# Minibinder variants against a secreted protein from Pseudomonadota

Target, a secreted protein from Pseudomonadota (possibly one domain of it): MLNLFRTQSGPIRFPSVVASSFCVALALASQAASAAEVTVFTDRSVTLKSAENANVVRLDEAQEIEAGLAADLPADPHRAQAIVQERLKQGGARLQRDLASAWQGVADAWSLSVSTVPAVVVDRRYVIYGETDVARAVARIEAYRRAQP

Starting binder: MDIPLKYVLKIILLNHYYEDKINKLFEKYAGEPPKEPLINLLVDNDYEIGDGVEIKEEDLEEFEKEFEEIVEEYKKKREELKEEFKKELKEEN

The predicted pose of the binder on its target:
Amino acid sequence: MLNLFRTQSGPIRFPSVVASSFCVALALASQAASAAEVTVFTDRSVTLKSAENANVVRLDEAQEIEAGLAADLPADPHRAQAIVQERLKQGGARLQRDLASAWQGVADAWSLSVSTVPAVVVDRRYVIYGETDVARAVARIEAYRRAQP
Amino acid sequence: MDIPLKYVLKIILLNHYYEDKINKLFEKYAGEPPKEPLINLLVDNDYEIGDGVEIKEEDLEEFEKEFEEIVEEYKKKREELKEEFKKELKEEN
Repeated sequence: MLNLFRTQSGPIRFPSVVASSFCVALALASQAASAAEVTVFTDRSVTLKSAENANVVRLDEAQEIEAGLAADLPADPHRAQAIVQERLKQGGARLQRDLASAWQGVADAWSLSVSTVPAVVVDRRYVIYGETDVARAVARIEAYRRAQP
Repeated sequence: MDIPLKYVLKIILLNHYYEDKINKLFEKYAGEPPKEPLINLLVDNDYEIGDGVEIKEEDLEEFEKEFEEIVEEYKKKREELKEEFKKELKEEN
């Protein structure tokens, strides 16, 4: 009897500091009119604190919508494709917008080299991983910024 | 079609294709597909598949080799799609 169980690799990922925001900055500049832009990448496994003033991006949302679209597909790939396209059509503009928005969040995480959640990102340049209290994460990043020459 | 929607369709079909390959592999060696879809477990983490199916001990090495080949091919294709998506996003900006 063969049993395979999911083993969790460690949660420790060290992000590259993603300094390049210029290509993304124009798309996000209108969102970042406030004094500091705070984005939190998270998923359902994380309970956040003090996130009221942050742009919260749930990376598992895309997968949840995808799972619904992929439910009970036939083995034939042409039939499966037709069913998914029909489901997208029947979900209308709201489903397509929600799906596009959720996957844009995933793409944003990839562009910032976010490797694990939670990730608190300030001004698309500074990141802290593993901190669930967003206000504390921002305070640590701001203290780091003040200490720089 | 928006770039995020284009990518979503491609990833759904990729996942479905490799789920079918995995089911066929388990049917070949165990006579039944896995009790739950495995592709969701392969996405981002190391894993051990729960709820075993019975595979004869003399077939186990061959099964594991074929399974790892499918998984490696899926991961490669998934990364290729991810990189394609990232490139298209940069070109749109």

All structures and effects on binding were computed by a predictive model, and none was measured.

## Helix 1 and the target's helices

L13→R/E54→D/E64→W scored below the starting binder, which remained the reference (the best design so far). Binder L13 had rested against target A80 and Q81, whereas E54 only grazed target M1 and E64 had no stable partner. The edited binder could not be placed with confidence. A charge at the leucine's site was a plausible cause, but the edits were not separated.

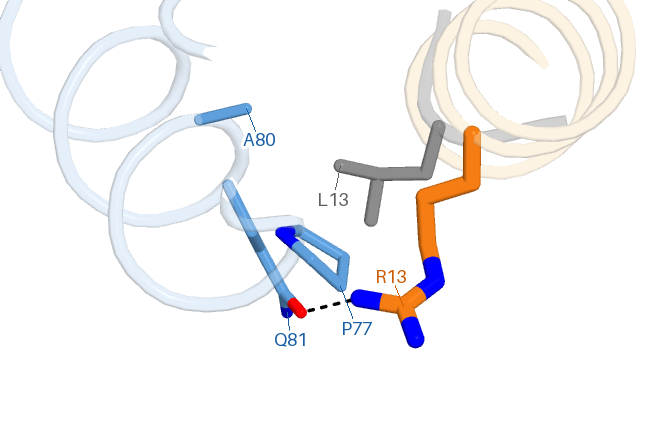
L13→R, with the old side chain in gray, the new one in orange, and target P77, A80 and Q81 in blue. Here and below, any dashes link polar atoms that lie close in one sampled model; the description keeps to bonds found in a majority of the models.

I11→F was predicted to strengthen binding greatly and became the reference. In helix 1, I11 had touched only target W103, while F11 reached both W103 and W110. The pose shifted, and binder L89 met target Q104. The larger aromatic ring probably suited the broad surface offered by the tryptophans.

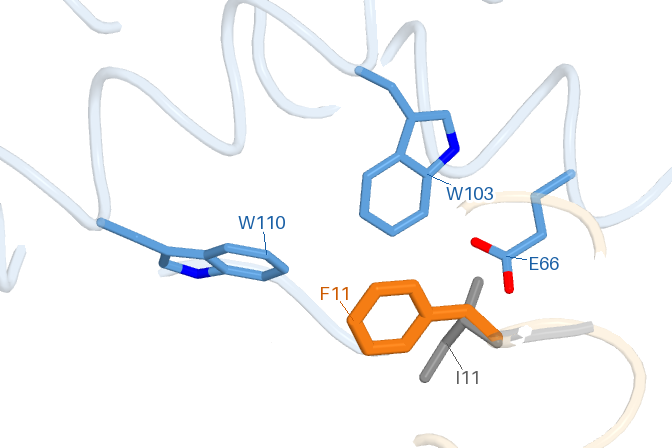
I11→F beside target E66, W103 and W110.

P4→N/N40→M/E54→V was expected to be a weaker binder than the reference. Binder N4 kept the proline's contact with target A100 and added W103 and Q104. M40 found no lasting partner, and V54 stayed against target M1. Elsewhere, binder I55 reached target L4, but I49 lost its backbone hydrogen bond to that residue and L89 left target Q104. These losses, or the removal of a proline suited to the start of helix 1, may have outweighed the gains.

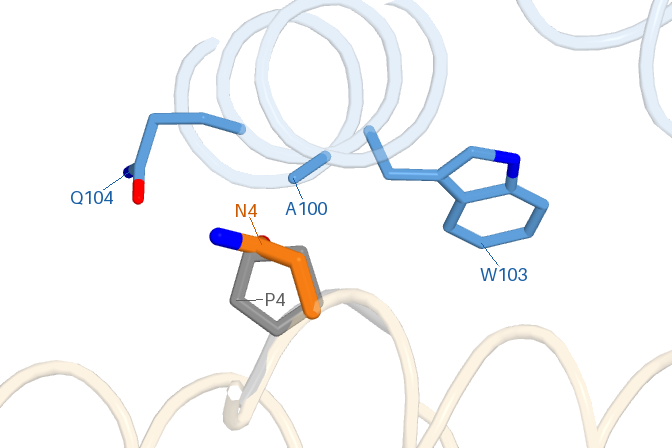
P4→N near target A100, W103 and Q104.

F11→W scored level with the reference, so F11 stayed. The indole lay against target W103 and W110, as the phenyl ring had, and added a hydrogen bond to target E66. An aromatic ring spanning the tryptophans appeared to be what mattered, since the extra bond brought no evident benefit.

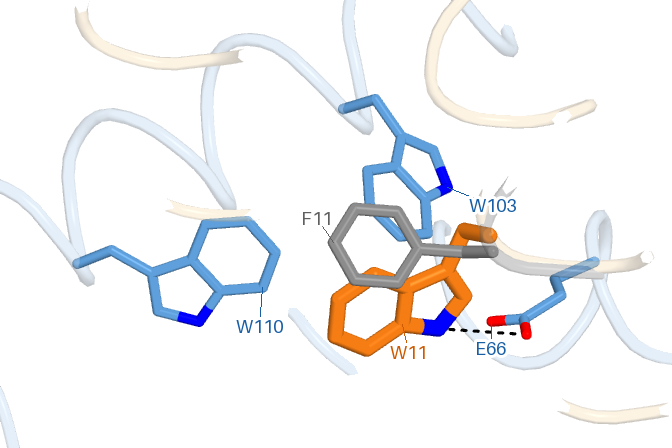
F11→W with target E66, W103 and W110.

## The binder loop and the target's N-terminus

I49→W/I55→M/K82→I was expected neither to help nor to hurt and was not kept. Loop residue I49 had touched target L4 and formed a backbone hydrogen bond with it. W49 did neither, and binder L60 left target L2 as the pose moved. Position 55 remained unengaged, while I82 in helix 3 preserved the lysine's contact with target W110. The hold on the target's N-terminus therefore seemed dispensable.

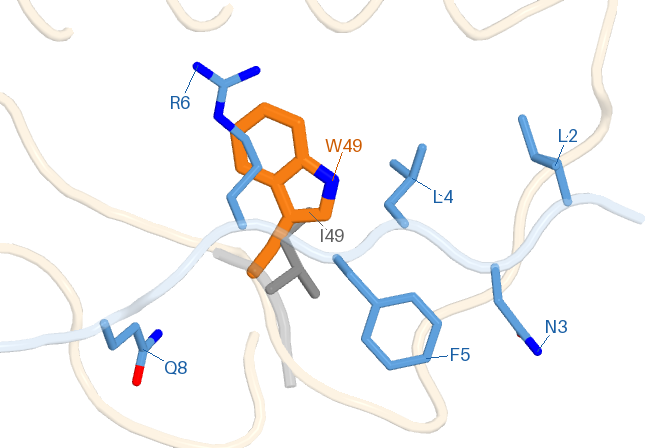
I49→W and target L2, N3, L4, F5, R6 and Q8.

H16→D/L41→D/E48→R was comparable by the score, leaving the reference in place. Binder D16 still touched target L73 but lacked the histidine's hydrogen bond to the target P74 backbone. Position 41 gave up target R6, and R48 only brushed target F5, with which E48 had shared a backbone hydrogen bond. Binder N15 also lost its bond to target E66, while D20 settled against target A75. The contacts did not explain why these losses cost so little.

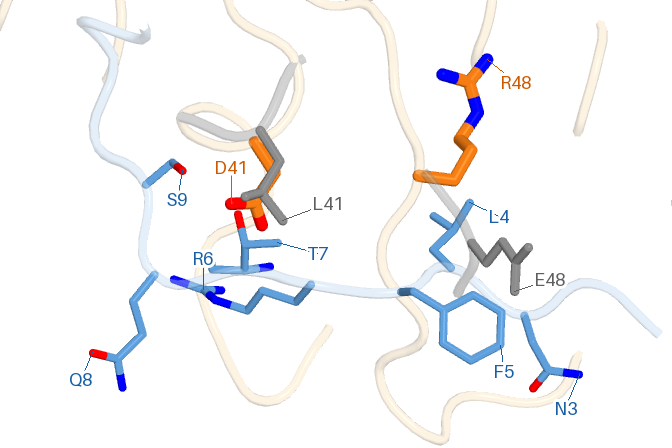
E48→R/L41→D alongside the target segment from N3 to S9.

E48→L/D51→T/F63→K was predicted to weaken binding. Binder E48 had held target F5 and D51 had grazed target N3, but none of the new residues made steady contact. In the altered pose, binder I49 and L60 also released the N-terminus, while D44 formed a hydrogen bond to target Q63. Similar losses had been tolerated before, so the cause remained unclear.

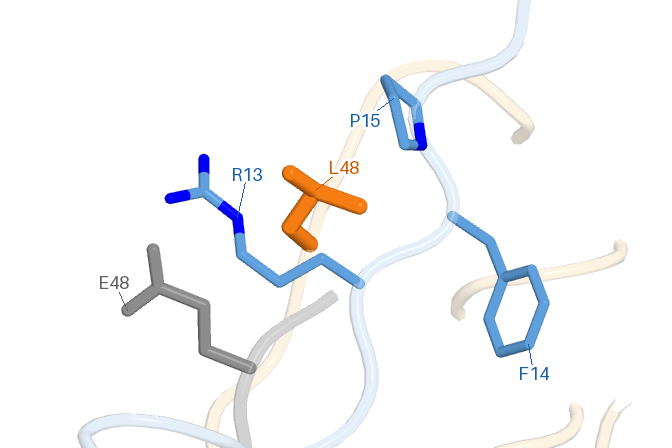
E48→L, with the old binder overlaid on the new pose, near target R13, F14 and P15.

## The helical face and its flanks

L9→F was inferior to the reference by the score. In helix 1, F9 retained the leucine's contacts with target V84 and Q85 and extended to Q81. The binder shifted, however, drawing L13 off target A80 and loosening the loop from target L4 and F5. The ring may have been too bulky to let the neighbouring turn of the helix sit closely.

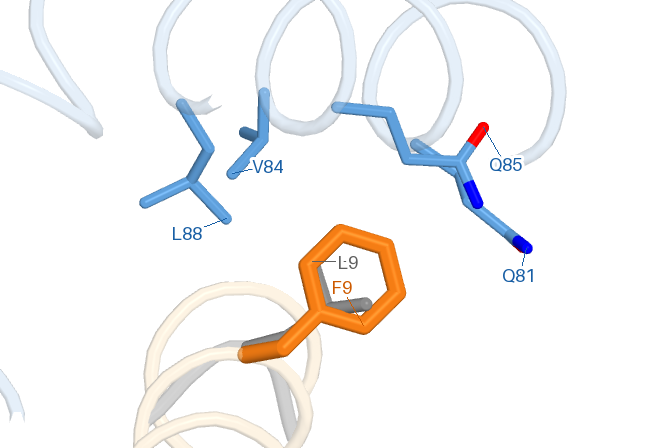
L9→F facing target Q81, V84, Q85 and L88.

L13→Q/D46→Q/I49→W was expected to hurt. Binder Q13 formed a hydrogen bond to target Q81 but left A80, which binder H16 now touched in a shifted pose. Q46 remained marginal, and W49 exchanged target L4 for F5. Because W49 had been tolerated in another design, the loss of nonpolar packing at position 13 was the likelier cause, in line with the design carrying L13→R.

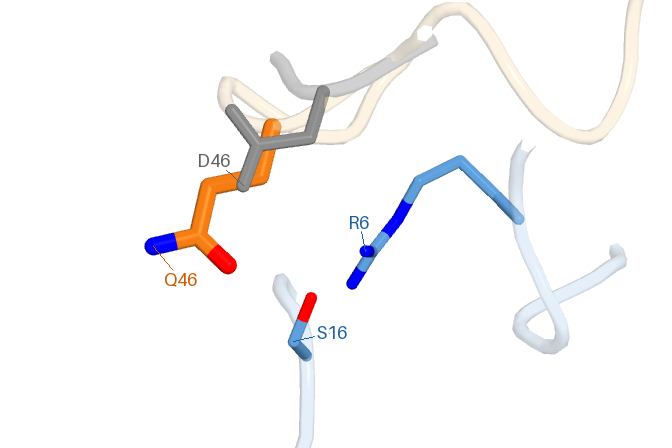
D46→Q near target R6 and S16.

With N40→Y/Y47→H/K86→I, predicted binding was essentially unchanged, and the reference stood. Position 40 had no stable partner before or after. Binder H47 lost the tyrosine's backbone bond to target F5 and its contact with R6, and E48 and I49 also came away, again suggesting that the loop contributed little. In helix 3, I86 kept target W110 but not S111.

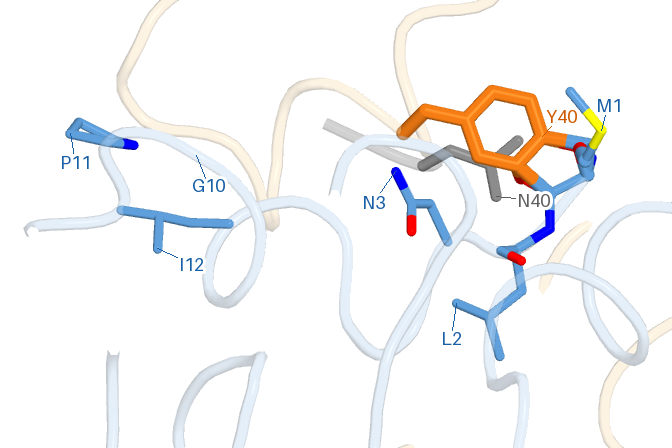
N40→Y with target M1 to N3 and G10 to I12.

N15→K scored about the same as the reference and was set aside. The asparagine's hydrogen bond to target E66 became a salt bridge, while contacts with the target's N-terminus fell away as the pose changed. Pairing charges costs some of their hydration, which may explain why lysine offered no net advantage.

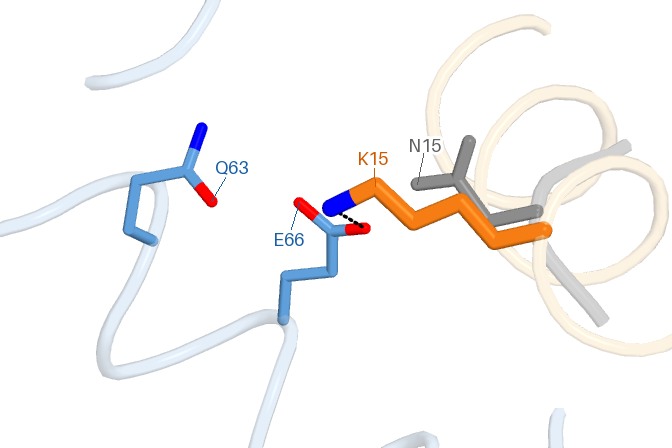
N15→K beside target Q63 and E66.

L9→I/D20→N/K86→L was expected to be a stronger binder and became the reference, with F11 retained. Binder I9 stayed on target V84 and traded polar Q85 for nonpolar L88. N20 sat against target A75, which D20 had only skimmed, and L86 kept target W110 without S111. Binder I3 replaced P4 at target A100 and also reached W103 and Q104, while I12 left target A70 and N15 lost its bond to target E66. Better matching of nonpolar surfaces may have helped, but no single edit could be credited.

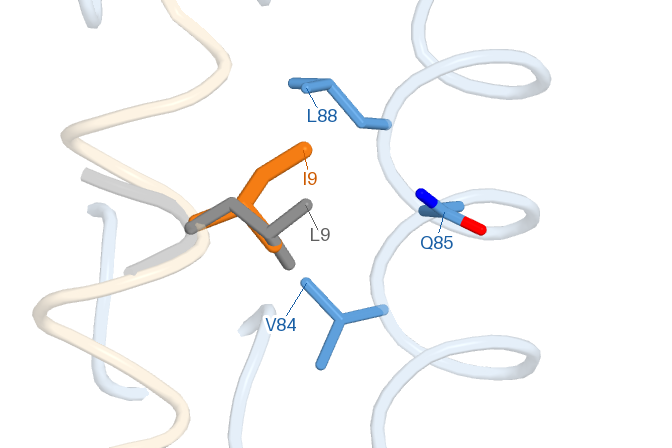
L9→I among target V84, Q85 and L88.

V8→G scored above that reference and was carried forward. Binder V8 had lain against target L99 and W103, whereas G8 hardly reached W103. The pose changed, and binder P4 took over from I3 at target A100, W103 and Q104. Glycine usually destabilizes a helix, but removing the side chain here may have let helix 1 settle more favorably.

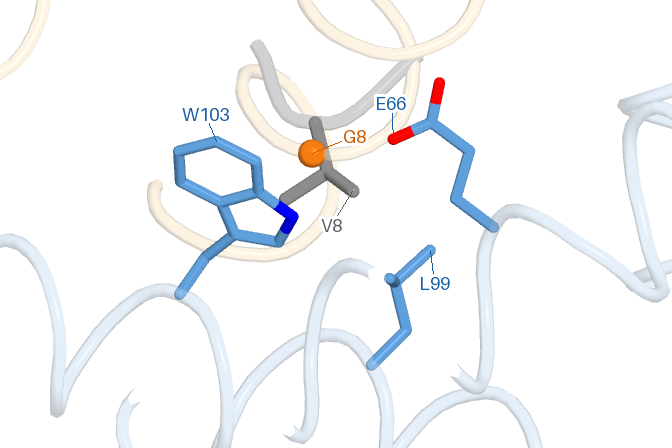
V8→G opposite target E66, L99 and W103.

P4→L was predicted to weaken binding relative to the new reference. Leucine met the same target residues as proline: A100, W103 and Q104. Contacts along helix 1 rearranged, with binder L5 gaining target A100 and binder I9 and I12 replacing L13 at target V84. Binder I12 also left target L99, and N15 lost its packing against target E66. Proline's rigid ring may have helped set the position of the helix.

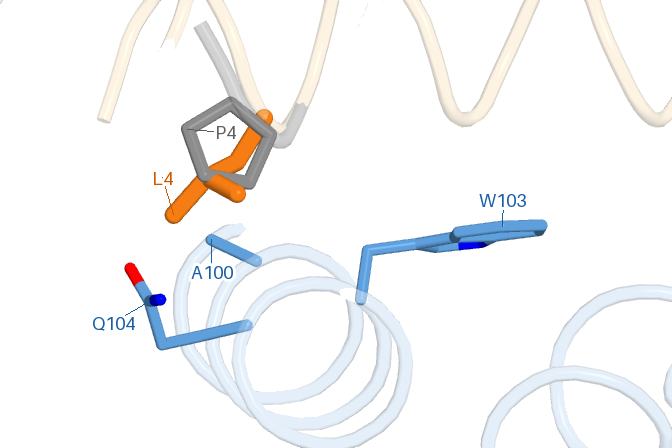
P4→L against target A100, W103 and Q104.

## The perimeter of the interface

V43→L made no appreciable difference to the score and was not retained. In helix 2, V43 had lacked a steady partner, and the longer leucine reached target R13 in a shifted pose. This contact with the target's N-terminal region apparently added little.

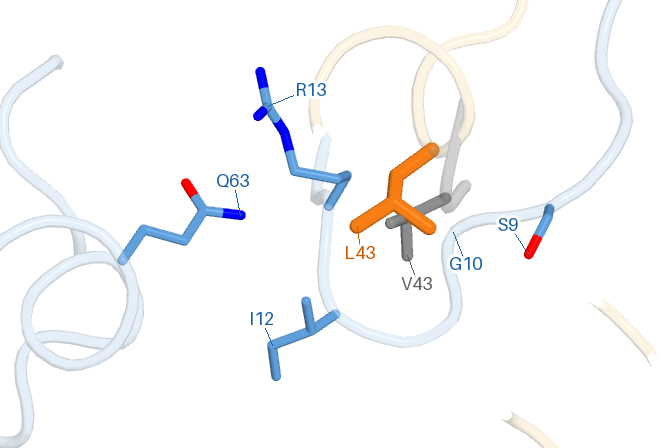
V43→L near target I12, R13 and Q63.

I49→V scored on a par with the reference, which stayed unchanged. Although the pose moved, neither side chain engaged the target consistently, as might be expected of a conservative edit in a loop position that had left the interface.

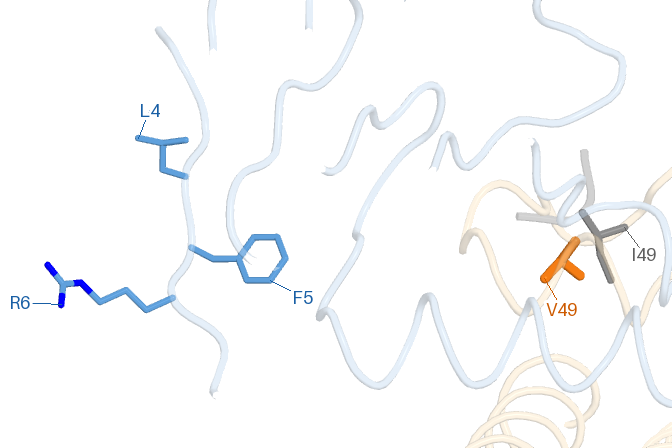
I49→V with target L4, F5 and R6.

H16→K/D51→R/F85→V was expected to be a much weaker binder. In helix 3, F85 had covered target W103, A107 and W110, while V85 merely grazed A107. Binder K16 bonded to the backbone of target L73 in place of P74, R51 gained a backbone bond to target L4, and L86 reached target S111. Meanwhile, binder I12 and N15 lost target L99 and E66, respectively. Since H16 had been replaced earlier without an evident cost, the missing F85 ring was the leading suspect, though it was never tested alone.

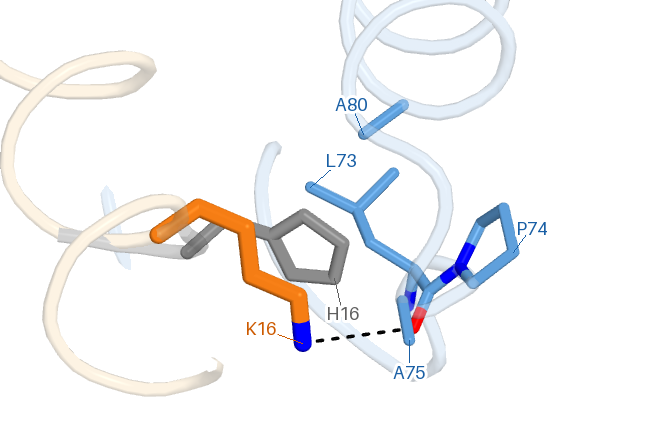
H16→K beside target L73, P74, A75 and A80.

P4→V/I49→K/G50→F scored below the reference. Binder V4 kept the proline's contacts with target A100, W103 and Q104, and the edited loop positions stayed unengaged. The shifted pose separated binder F85 from target W103 and binder N40 from target Q63. The result fitted a preference for proline at position 4, although the loop edits may have contributed.

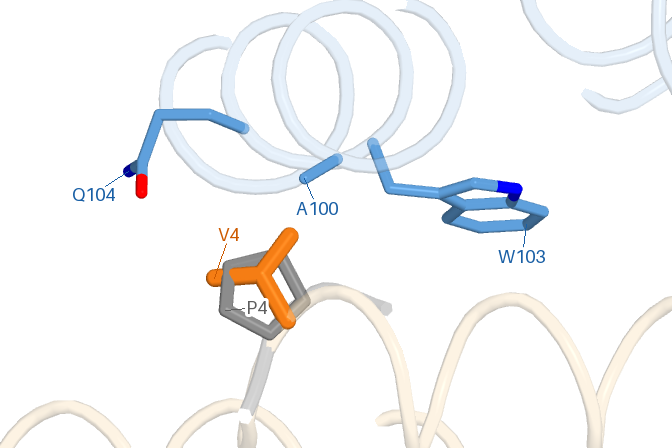
P4→V next to target A100, W103 and Q104.

## The interface as a whole

The best design carried V8→G/L9→I/I11→F/D20→N/K86→L. It scored far above the starting binder, and its interface was predicted with confidence.

Final binder: MDIPLKYGIKFILLNHYYENKINKLFEKYAGEPPKEPLINLLVDNDYEIGDGVEIKEEDLEEFEKEFEEIVEEYKKKREELKEEFLKELKEEN

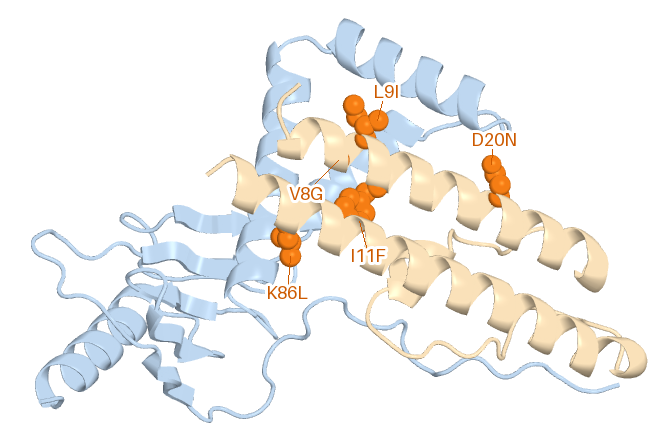
The final complex, with the target in pale blue, the binder in pale orange, and side chains that differ from the start as orange spheres.

The predictions favored a largely nonpolar face built from helices 1 and 3. The clearest preference was for an aromatic residue at binder position 11, spanning target W103 and W110. F85 probably supported the same patch, flanked by K82 and L86. Along helix 1, the favored arrangement had proline at 4, glycine at 8, and aliphatic side chains at 5, 9, 12 and 13, covering target L69, A80, V84, L88 and L99. Binder N15, H16 and N20 formed a polar border against target E66 and the target loop from L73 to A75, with lysine equally acceptable at 15.

The predictions disfavored replacing binder P4 or putting phenylalanine at 9. On the less certain evidence of combined edits, they also disfavored a polar or charged residue at 13 and a small one at 85. Extra polar bonds to target E66 and contacts with the target's N-terminus offered little predicted benefit.